Side-chain swaps in a minibinder against a heavy-metal-associated domain-containing protein

A tyrosine on a helix near the target's C-terminus stands out in this site, meeting two binder helices beside a broad nonpolar surface. The target is a heavy-metal-associated domain-containing protein from Selenomonadaceae, and the binder is a helical miniprotein of 77 residues. All structures here are computed, so every effect on binding is a prediction rather than a measurement.

Target sequence: MGNLQIPTNTLDLFIRSVEISSYLPGRVRLHSKKLIGNPGLEQQVQQQLGAFREIERVETNTVTGSILIHYVPGILRTNRDLRKVEEYIMTHARRR

Starting binder: QSVPDRIVRLLERFQRVFKRIKSRRTRRSALNRFLFAAFITALGLRSPKGELLVNILGIVLEEIAEAPDEEDEEEDQ

Co-folded model of the target and the binder:
């Protein structure tokens, strides 16, 4: 089984529980209340995100609920369509 | 692979759906959910699973589009 799979219900639960705190090229900080005191969810997050080749490192903190994703900067600028997605994220991720 | 085109088309559909959402709280939730799903999909685009990720993004968008705009979510206020 050489293929990466992300279970839909796991991703959906994670998406519903996180806020993007900041976005910089190469670094995304998230926060999730559900991560606090939850080493099971921490393990799932590390496993699911760590399977991406484009992600260099994922730091999680179950005391604060913080998730810091380090990814290859420039990866989203290799294609004009992906640049549009990154620009939209950068523009809107800091909105309250 | 045409996955980048599909992501942009989903973003365009999201923008149209997003314009219809009136509740400030619902707009923020929808934005956070879609932005993160789009980010993850874009990162995994070169993975053999790029199509699965695009499908997940589409599911997130459909949930956002089908959710009622619930101004009454805060009726206790």
């Amino acid at each position: 089984m050489g293929n990466l799979q992300i279970p839909t219900n796991t991703l959906d639960l994670f998406i519903r529980s996180v806020e993007i705190s900041s976005y910089l090229p190469g670094r995304v900080r998230l926060h999730s209340k559900k991560l606090i005191g939850n080493p099971g969810l921490e393990q799932q997050v590390q496993q699911q995100l760590g399977a991406f080749r484009e992600i260099e490192r994922v730091e999680t903190n179950t005391v604060t609920g913080s998730i810091l994703i380090h990814y290859v900067p420039g990866i989203l600028r290799t294609n004009r369509d992906l640049r549009k997605v990154e620009e939209y994220i950068m523009t809107h991720a800091r909105r309250r | 692979q045409s996955v980048p085109d599909r992501i942009v088309r989903l973003l365009e559909r999201f923008q149209r759906v997003f314009k219809r959402i009136k509740s400030r709280r619902t707009r923020r939730s929808a934005l956070n959910r879609f932005l993160f799903a789009a980010f993850i999909t874009a990162l995994g685009l070169r993975s053999p699973k790029g199509e699965l990720l695009v499908n997940i993004l589409g599911i997130v968008l459909e949930e956002i589009a089908e959710a009622p705009d619930e101004e009454d979510e805060e009726e206790d206020q």

At the start, binder helix 1 lies against target Asp81 and Tyr88, helix 2 covers the nonpolar surface, and helix 3 reaches target Leu11 and Arg16. Each design is made from, and compared with, the best one so far, called the parent.

R28D ranks worse. In the parent, Arg28 of binder helix 2 rests against target Arg95. The shorter, acidic replacement cannot be placed reliably, which leaves the cause open.

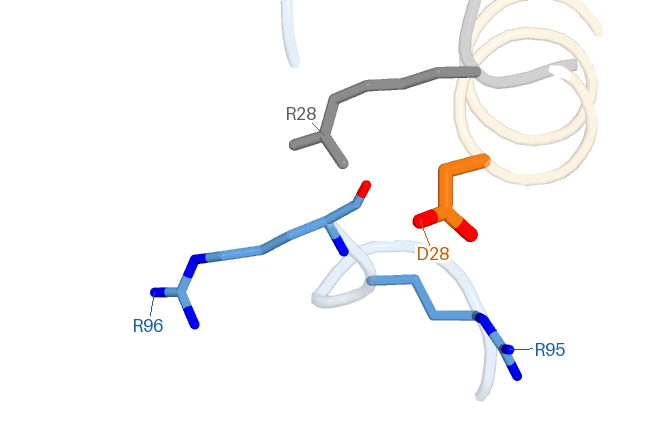
R28D laid onto the parent's pose near target Arg95 and Arg96, with the old side chain gray, the new one orange and target residues blue. Each close-up shows one of several predicted models, with close polar atoms joined by dashes; the text follows the consensus of the predictions, so the two can differ.

L35K + I40V + K49F gives a predicted loss. Binder Leu35 originally sits among target Tyr88, Ile89, His92 and Ala93, while binder Ile40 meets target Phe52 and binder Lys49 meets target Gln5. Burying a charge at 35 may be costly, but the new pose is uncertain and the swaps are not separated.

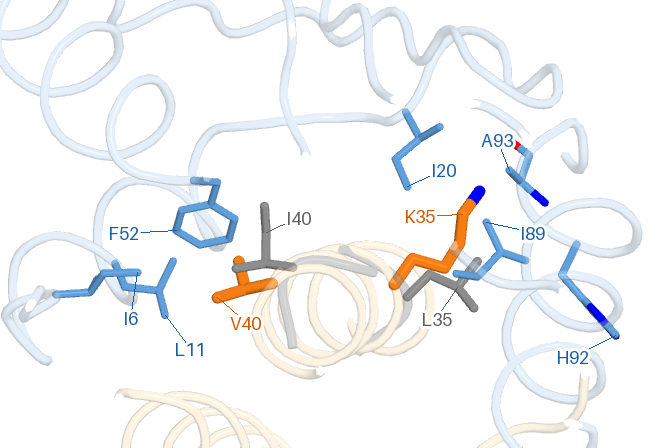
L35K + I40V laid onto the parent's pose, with target Ile20, Phe52, Ile89 and His92.

S29R + A38L + L52R ranks far better and becomes the parent. Binder Leu38 fills space against target Val85 and Ile89, where alanine hardly reaches Val85. Binder Arg52 trades a glancing contact with target Ile6 for a salt bridge to Asp12, while binder Arg29 only brushes target Glu19. A backbone hydrogen bond also appears between binder Asn32 and target Ile20. Packing and charge pairing may both contribute.

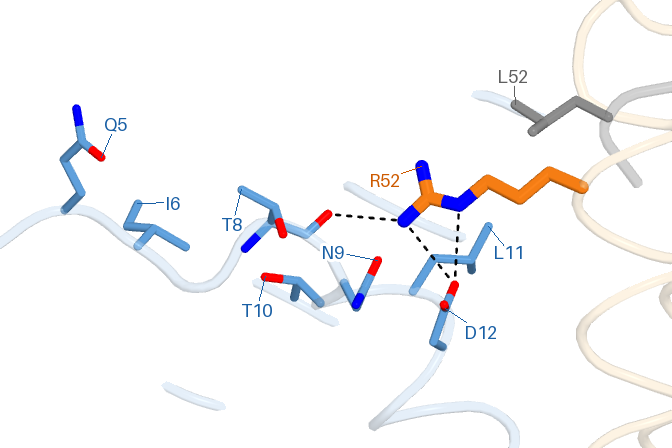
L52R beside target Ile6, Asn9 and Asp12.

L38S ranks lower. Serine loses the leucine's contact with target Ile89 and only grazes Val85, which suggests that nonpolar bulk at binder position 38 is useful in itself.

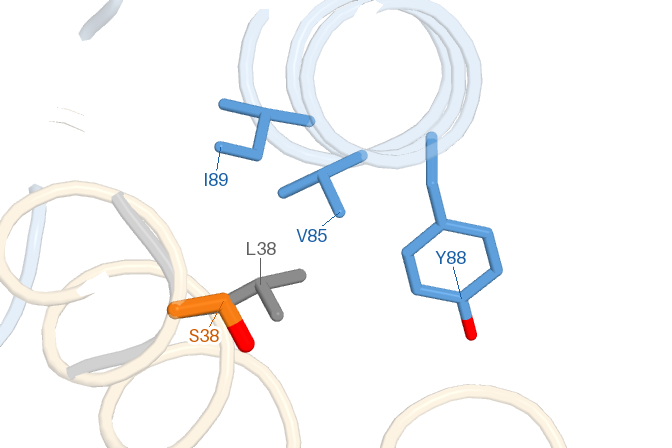
L38S with target Val85, Tyr88 and Ile89.

For R33V + R52Q + I59Q, the predicted effect is strongly negative. In the parent, binder Arg52 pairs with target Asp12, binder Arg33 hydrogen-bonds to the backbone of target Arg16, and binder Ile59 leans on that same residue. No dependable pose emerges, and the loss cannot be assigned to one swap.

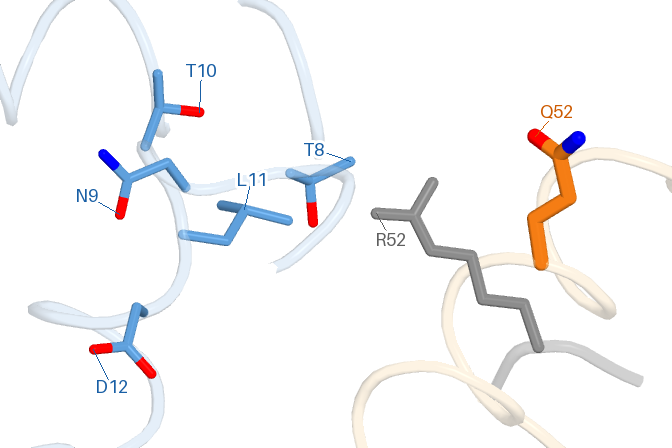
R52Q near target Asn9 and Asp12.

F39I ranks far worse. The ring of binder Phe39 lodges among target Tyr23, Val28, Tyr71 and Leu76. A smaller, branched side chain may fill this pocket poorly in this parent, although its placement is unresolved.

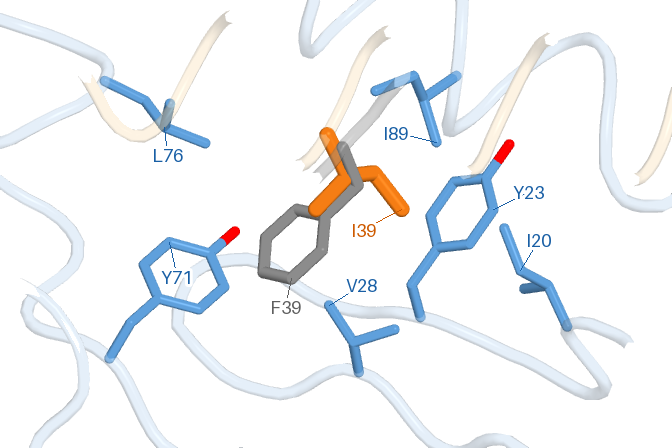
F39I among target Tyr23, Val28, Tyr71 and Leu76.

L35P brings a large predicted loss. It removes the leucine that spans target Ile20, Tyr88, Ile89, His92 and Ala93, and the model gives no trustworthy complex. Proline lacks a backbone NH and probably also distorts binder helix 2.

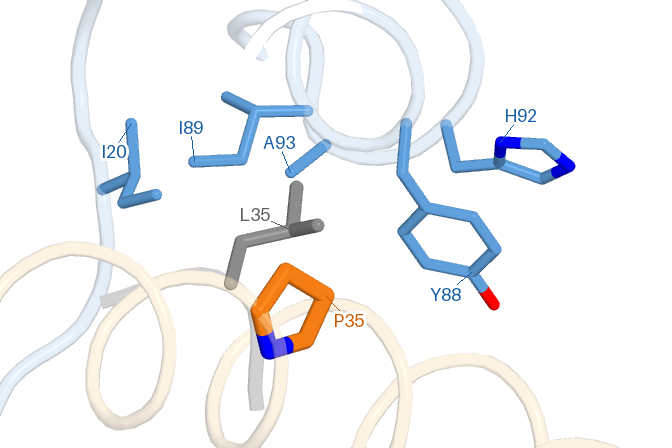
L35P with target Ile20, Tyr88, Ile89 and His92.

F36G ranks far higher and is carried forward. Binder Phe36 contacts target Phe14, Ile15, Val18, Leu30 and Ile69, whereas glycine scarcely touches the surface. Its neighbors take over: binder Phe39 reaches target Ile69, though it leaves Leu76, and binder Ile40 reaches target Leu30. The ring may have been propping helix 2 away from a better fit, so a side chain with many contacts is not necessarily helpful.

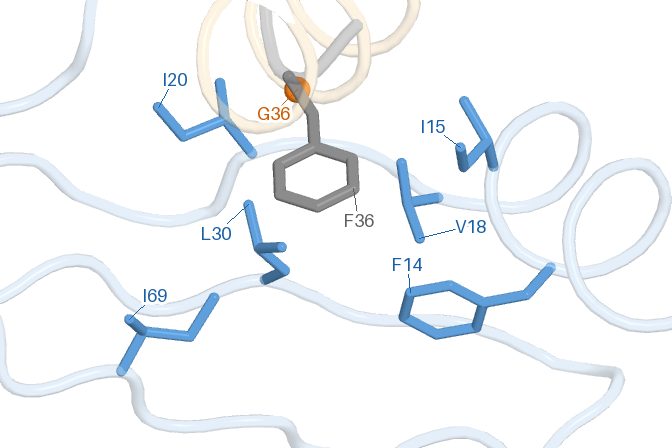
F36G facing target Phe14, Ile15, Val18, Leu30 and Ile69.

L45A yields a predicted gain and joins the parent. Alanine keeps the leucine's contact with target Leu82. Binder Ala42 now meets target Leu76, and binder Pro4 shifts from target Asp81 to Asn79 and Leu82. The smaller side chain plausibly lets its neighbors settle closer.

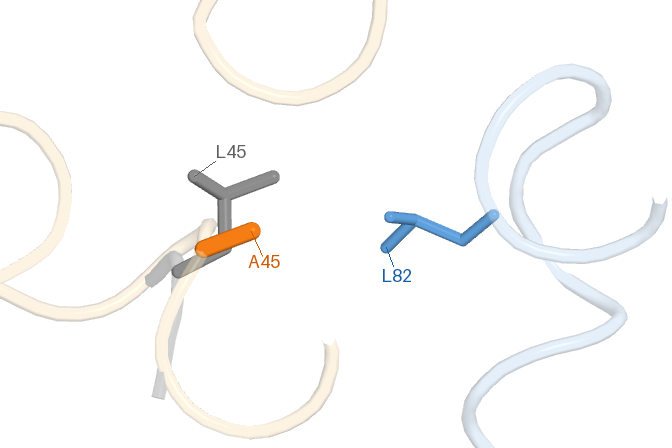
L45A against target Leu82.

P4I ranks far lower. Proline in binder helix 1 sits against target Asn79 and Leu82. The isoleucine design has no reliable pose, so contacts do not explain the drop.

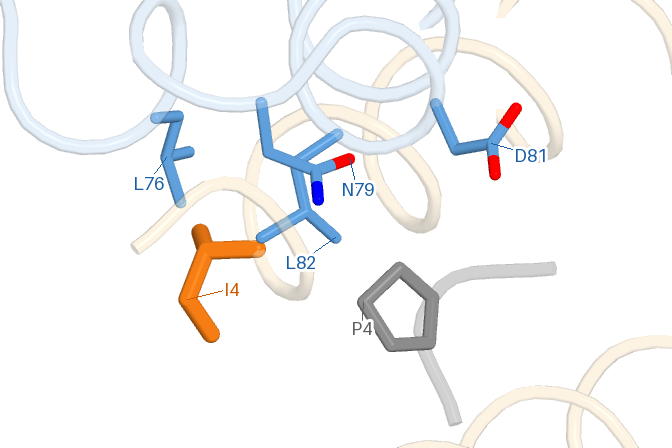
P4I laid onto the parent's pose near target Asn79, Asp81 and Leu82.

G44V ranks about the same and is not kept. Valine makes fuller contact with target Phe52 than glycine does, but the salt bridge from binder Arg29 to target Glu19 disappears, as does the contact of binder Ala42 with target Leu76. The changes may cancel.

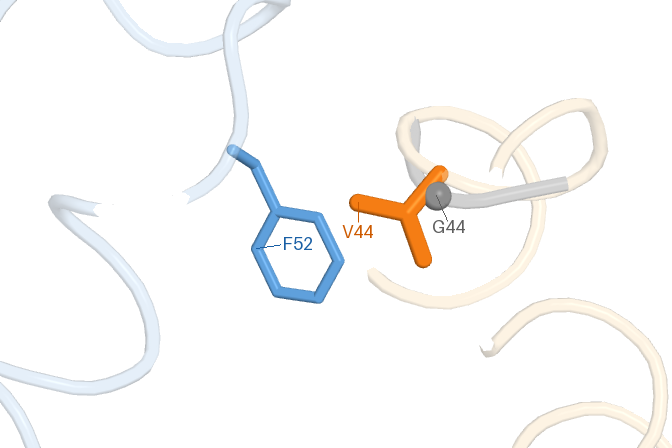
G44V beside target Phe52.

The predicted effect of L35W is negative. Tryptophan retains most of the leucine's partners but loses target Ile89, and binder Leu31 and Phe39 part from target His92 and Ile69, respectively. The large ring appears to disturb the surrounding fit.

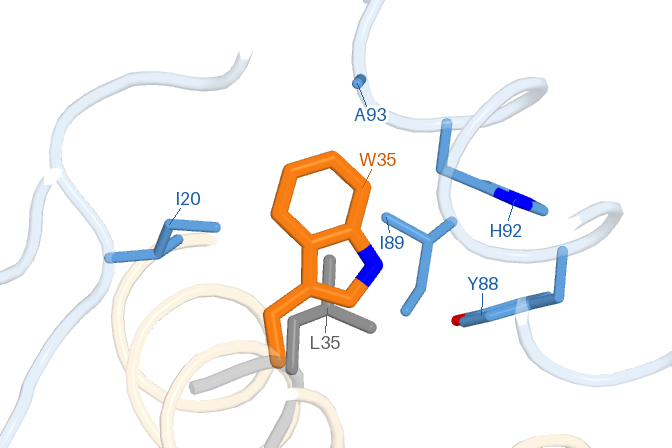
L35W with target Ile20, Tyr88, Ile89 and His92.

F39Y ranks far worse. In this parent, binder Phe39 is enclosed by target Val28, Ile69, Tyr71 and Ile89. An added hydroxyl may be hard to accommodate in so nonpolar a pocket, though there is no dependable pose to confirm it.

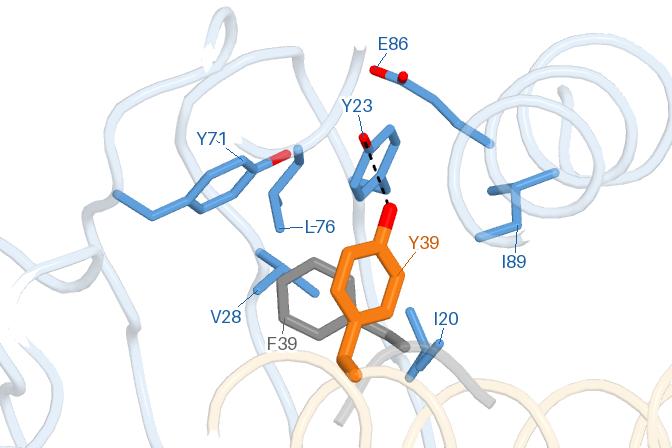
F39Y among target Tyr23, Val28, Tyr71 and Ile89.

F14E + I40L + R46L produces a predicted loss. Binder Glu14 hydrogen-bonds to target Tyr88, which the phenylalanine only skims, and binder Leu40 keeps the isoleucine's partners, target Phe14, Ile15 and Leu30. Binder Leu46 still touches target Leu82 but cannot make the arginine's hydrogen bonds to target Thr78 and the Ile75 backbone. Those bonds may matter, but no swap is isolated.

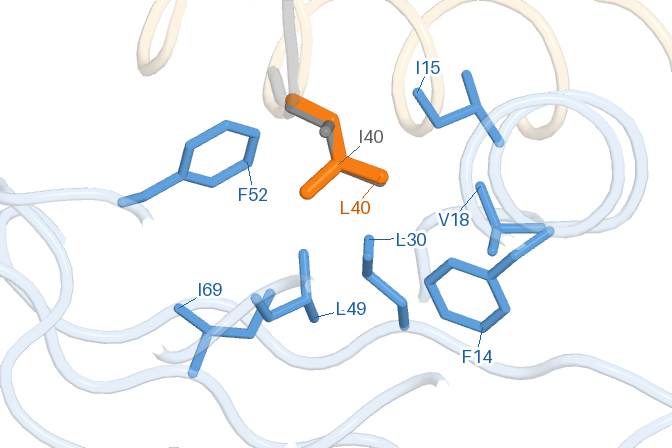
I40L with target Phe14, Ile15 and Leu30.

L35Y ranks lower. Tyrosine stays against target Tyr88, Ile89, His92 and Ala93 but gives up Ile20, and binder Leu31 again loses target His92. As with tryptophan, a flat ring seems to suit this space less well than leucine.

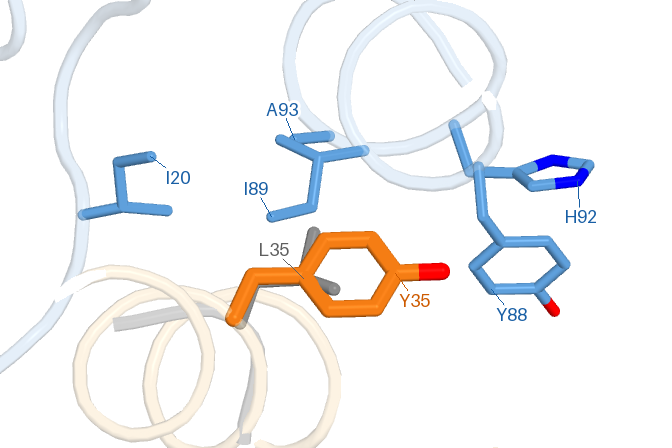
L35Y with target Ile20, Tyr88 and His92.

D5E + Q15R + K49Q leaves the ranking essentially unchanged, and the parent stays. Binder position 5 remains acidic beside target Asp81, position 15 still lies on target Tyr88, and position 49 still only grazes target Gln48. Little changes at the interface, consistent with the outcome.

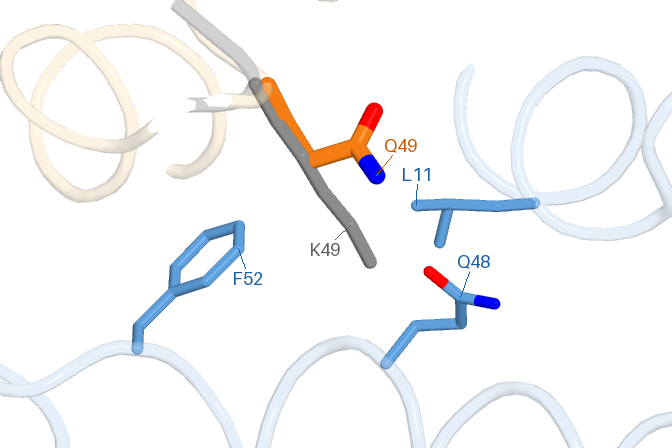
K49Q near target Leu11, Gln48 and Phe52.

F14N has a strongly negative predicted effect. Asparagine turns a faint contact with target Tyr88 into a hydrogen bond, yet binder Gln15, Asn32 and Leu53 lose contact with target Tyr88, Glu19 and Phe52, respectively. Both designs with a polar residue here rank lower, so binder Phe14 may help hold the binder's own helices in place.

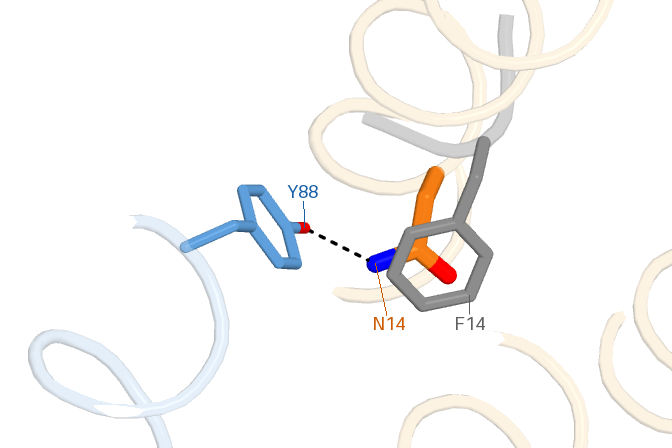
F14N beside target Tyr88.

P4I + Q15I + F39I ranks about level with the parent and is not adopted. Binder Ile4 keeps target Asn79 and Leu82 and adds Asp81, and binder Ile15 stays on target Tyr88. Binder Ile39 retains target Val28 and Ile89 but loses Ile69 and Tyr71. P4I alone ranks far worse, as does F39I in an earlier parent, and the contacts do not explain why the combination is tolerated.

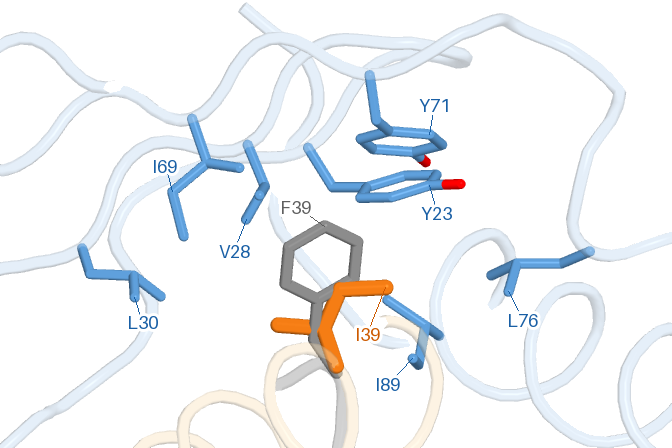
F39I with target Val28, Ile69, Tyr71 and Ile89.

The best design overall carries S29R + F36G + A38L + L45A + L52R. It ranks far better than the start, and its interface is predicted with confidence.

Final binder: QSVPDRIVRLLERFQRVFKRIKSRRTRRRALNRFLGALFITALGARSPKGERLVNILGIVLEEIAEAPDEEDEEEDQ

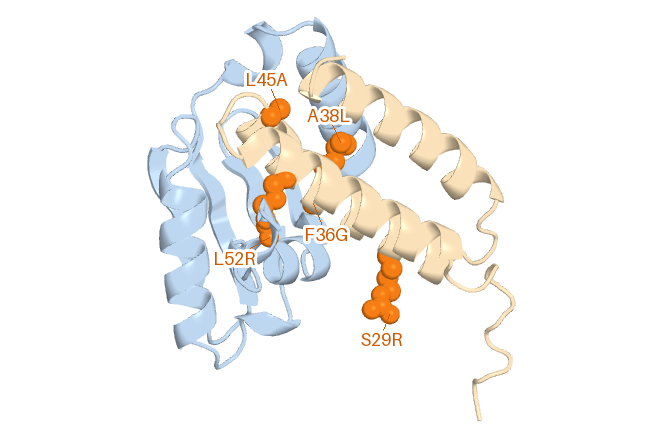
The whole final complex, with the target pale blue, the binder pale orange and side chains that differ from the start as orange spheres.

The predictions favor a binder whose second helix fits closely into the target's nonpolar surface. That means leucine at binder position 35 between target Ile20 and the Tyr88 helix, leucine at 38 against target Val85 and Ile89, and phenylalanine at 39 beside target Val28, Ile69 and Tyr71. Small residues matter too: glycine at 36 and alanine at 45 outrank their bulkier predecessors, apparently by making room for neighbors.

Around this core, the favored design pairs binder Arg52 with target Asp12, binder Arg29 with target Glu19, and binder Glu63 with target Arg16, while binder Arg33 and Arg46 supply hydrogen bonds. None of these is tested alone. In binder helix 1, Pro4 and Phe14 are the safer choices.

The predictions disfavor proline or aromatic rings at binder position 35, serine at 38, tyrosine at 39, aspartate at 28 and a polar residue at 14, even one that gains a hydrogen bond. Isoleucine at 4 or 39 is risky, with a predicted cost that depends on the rest of the sequence.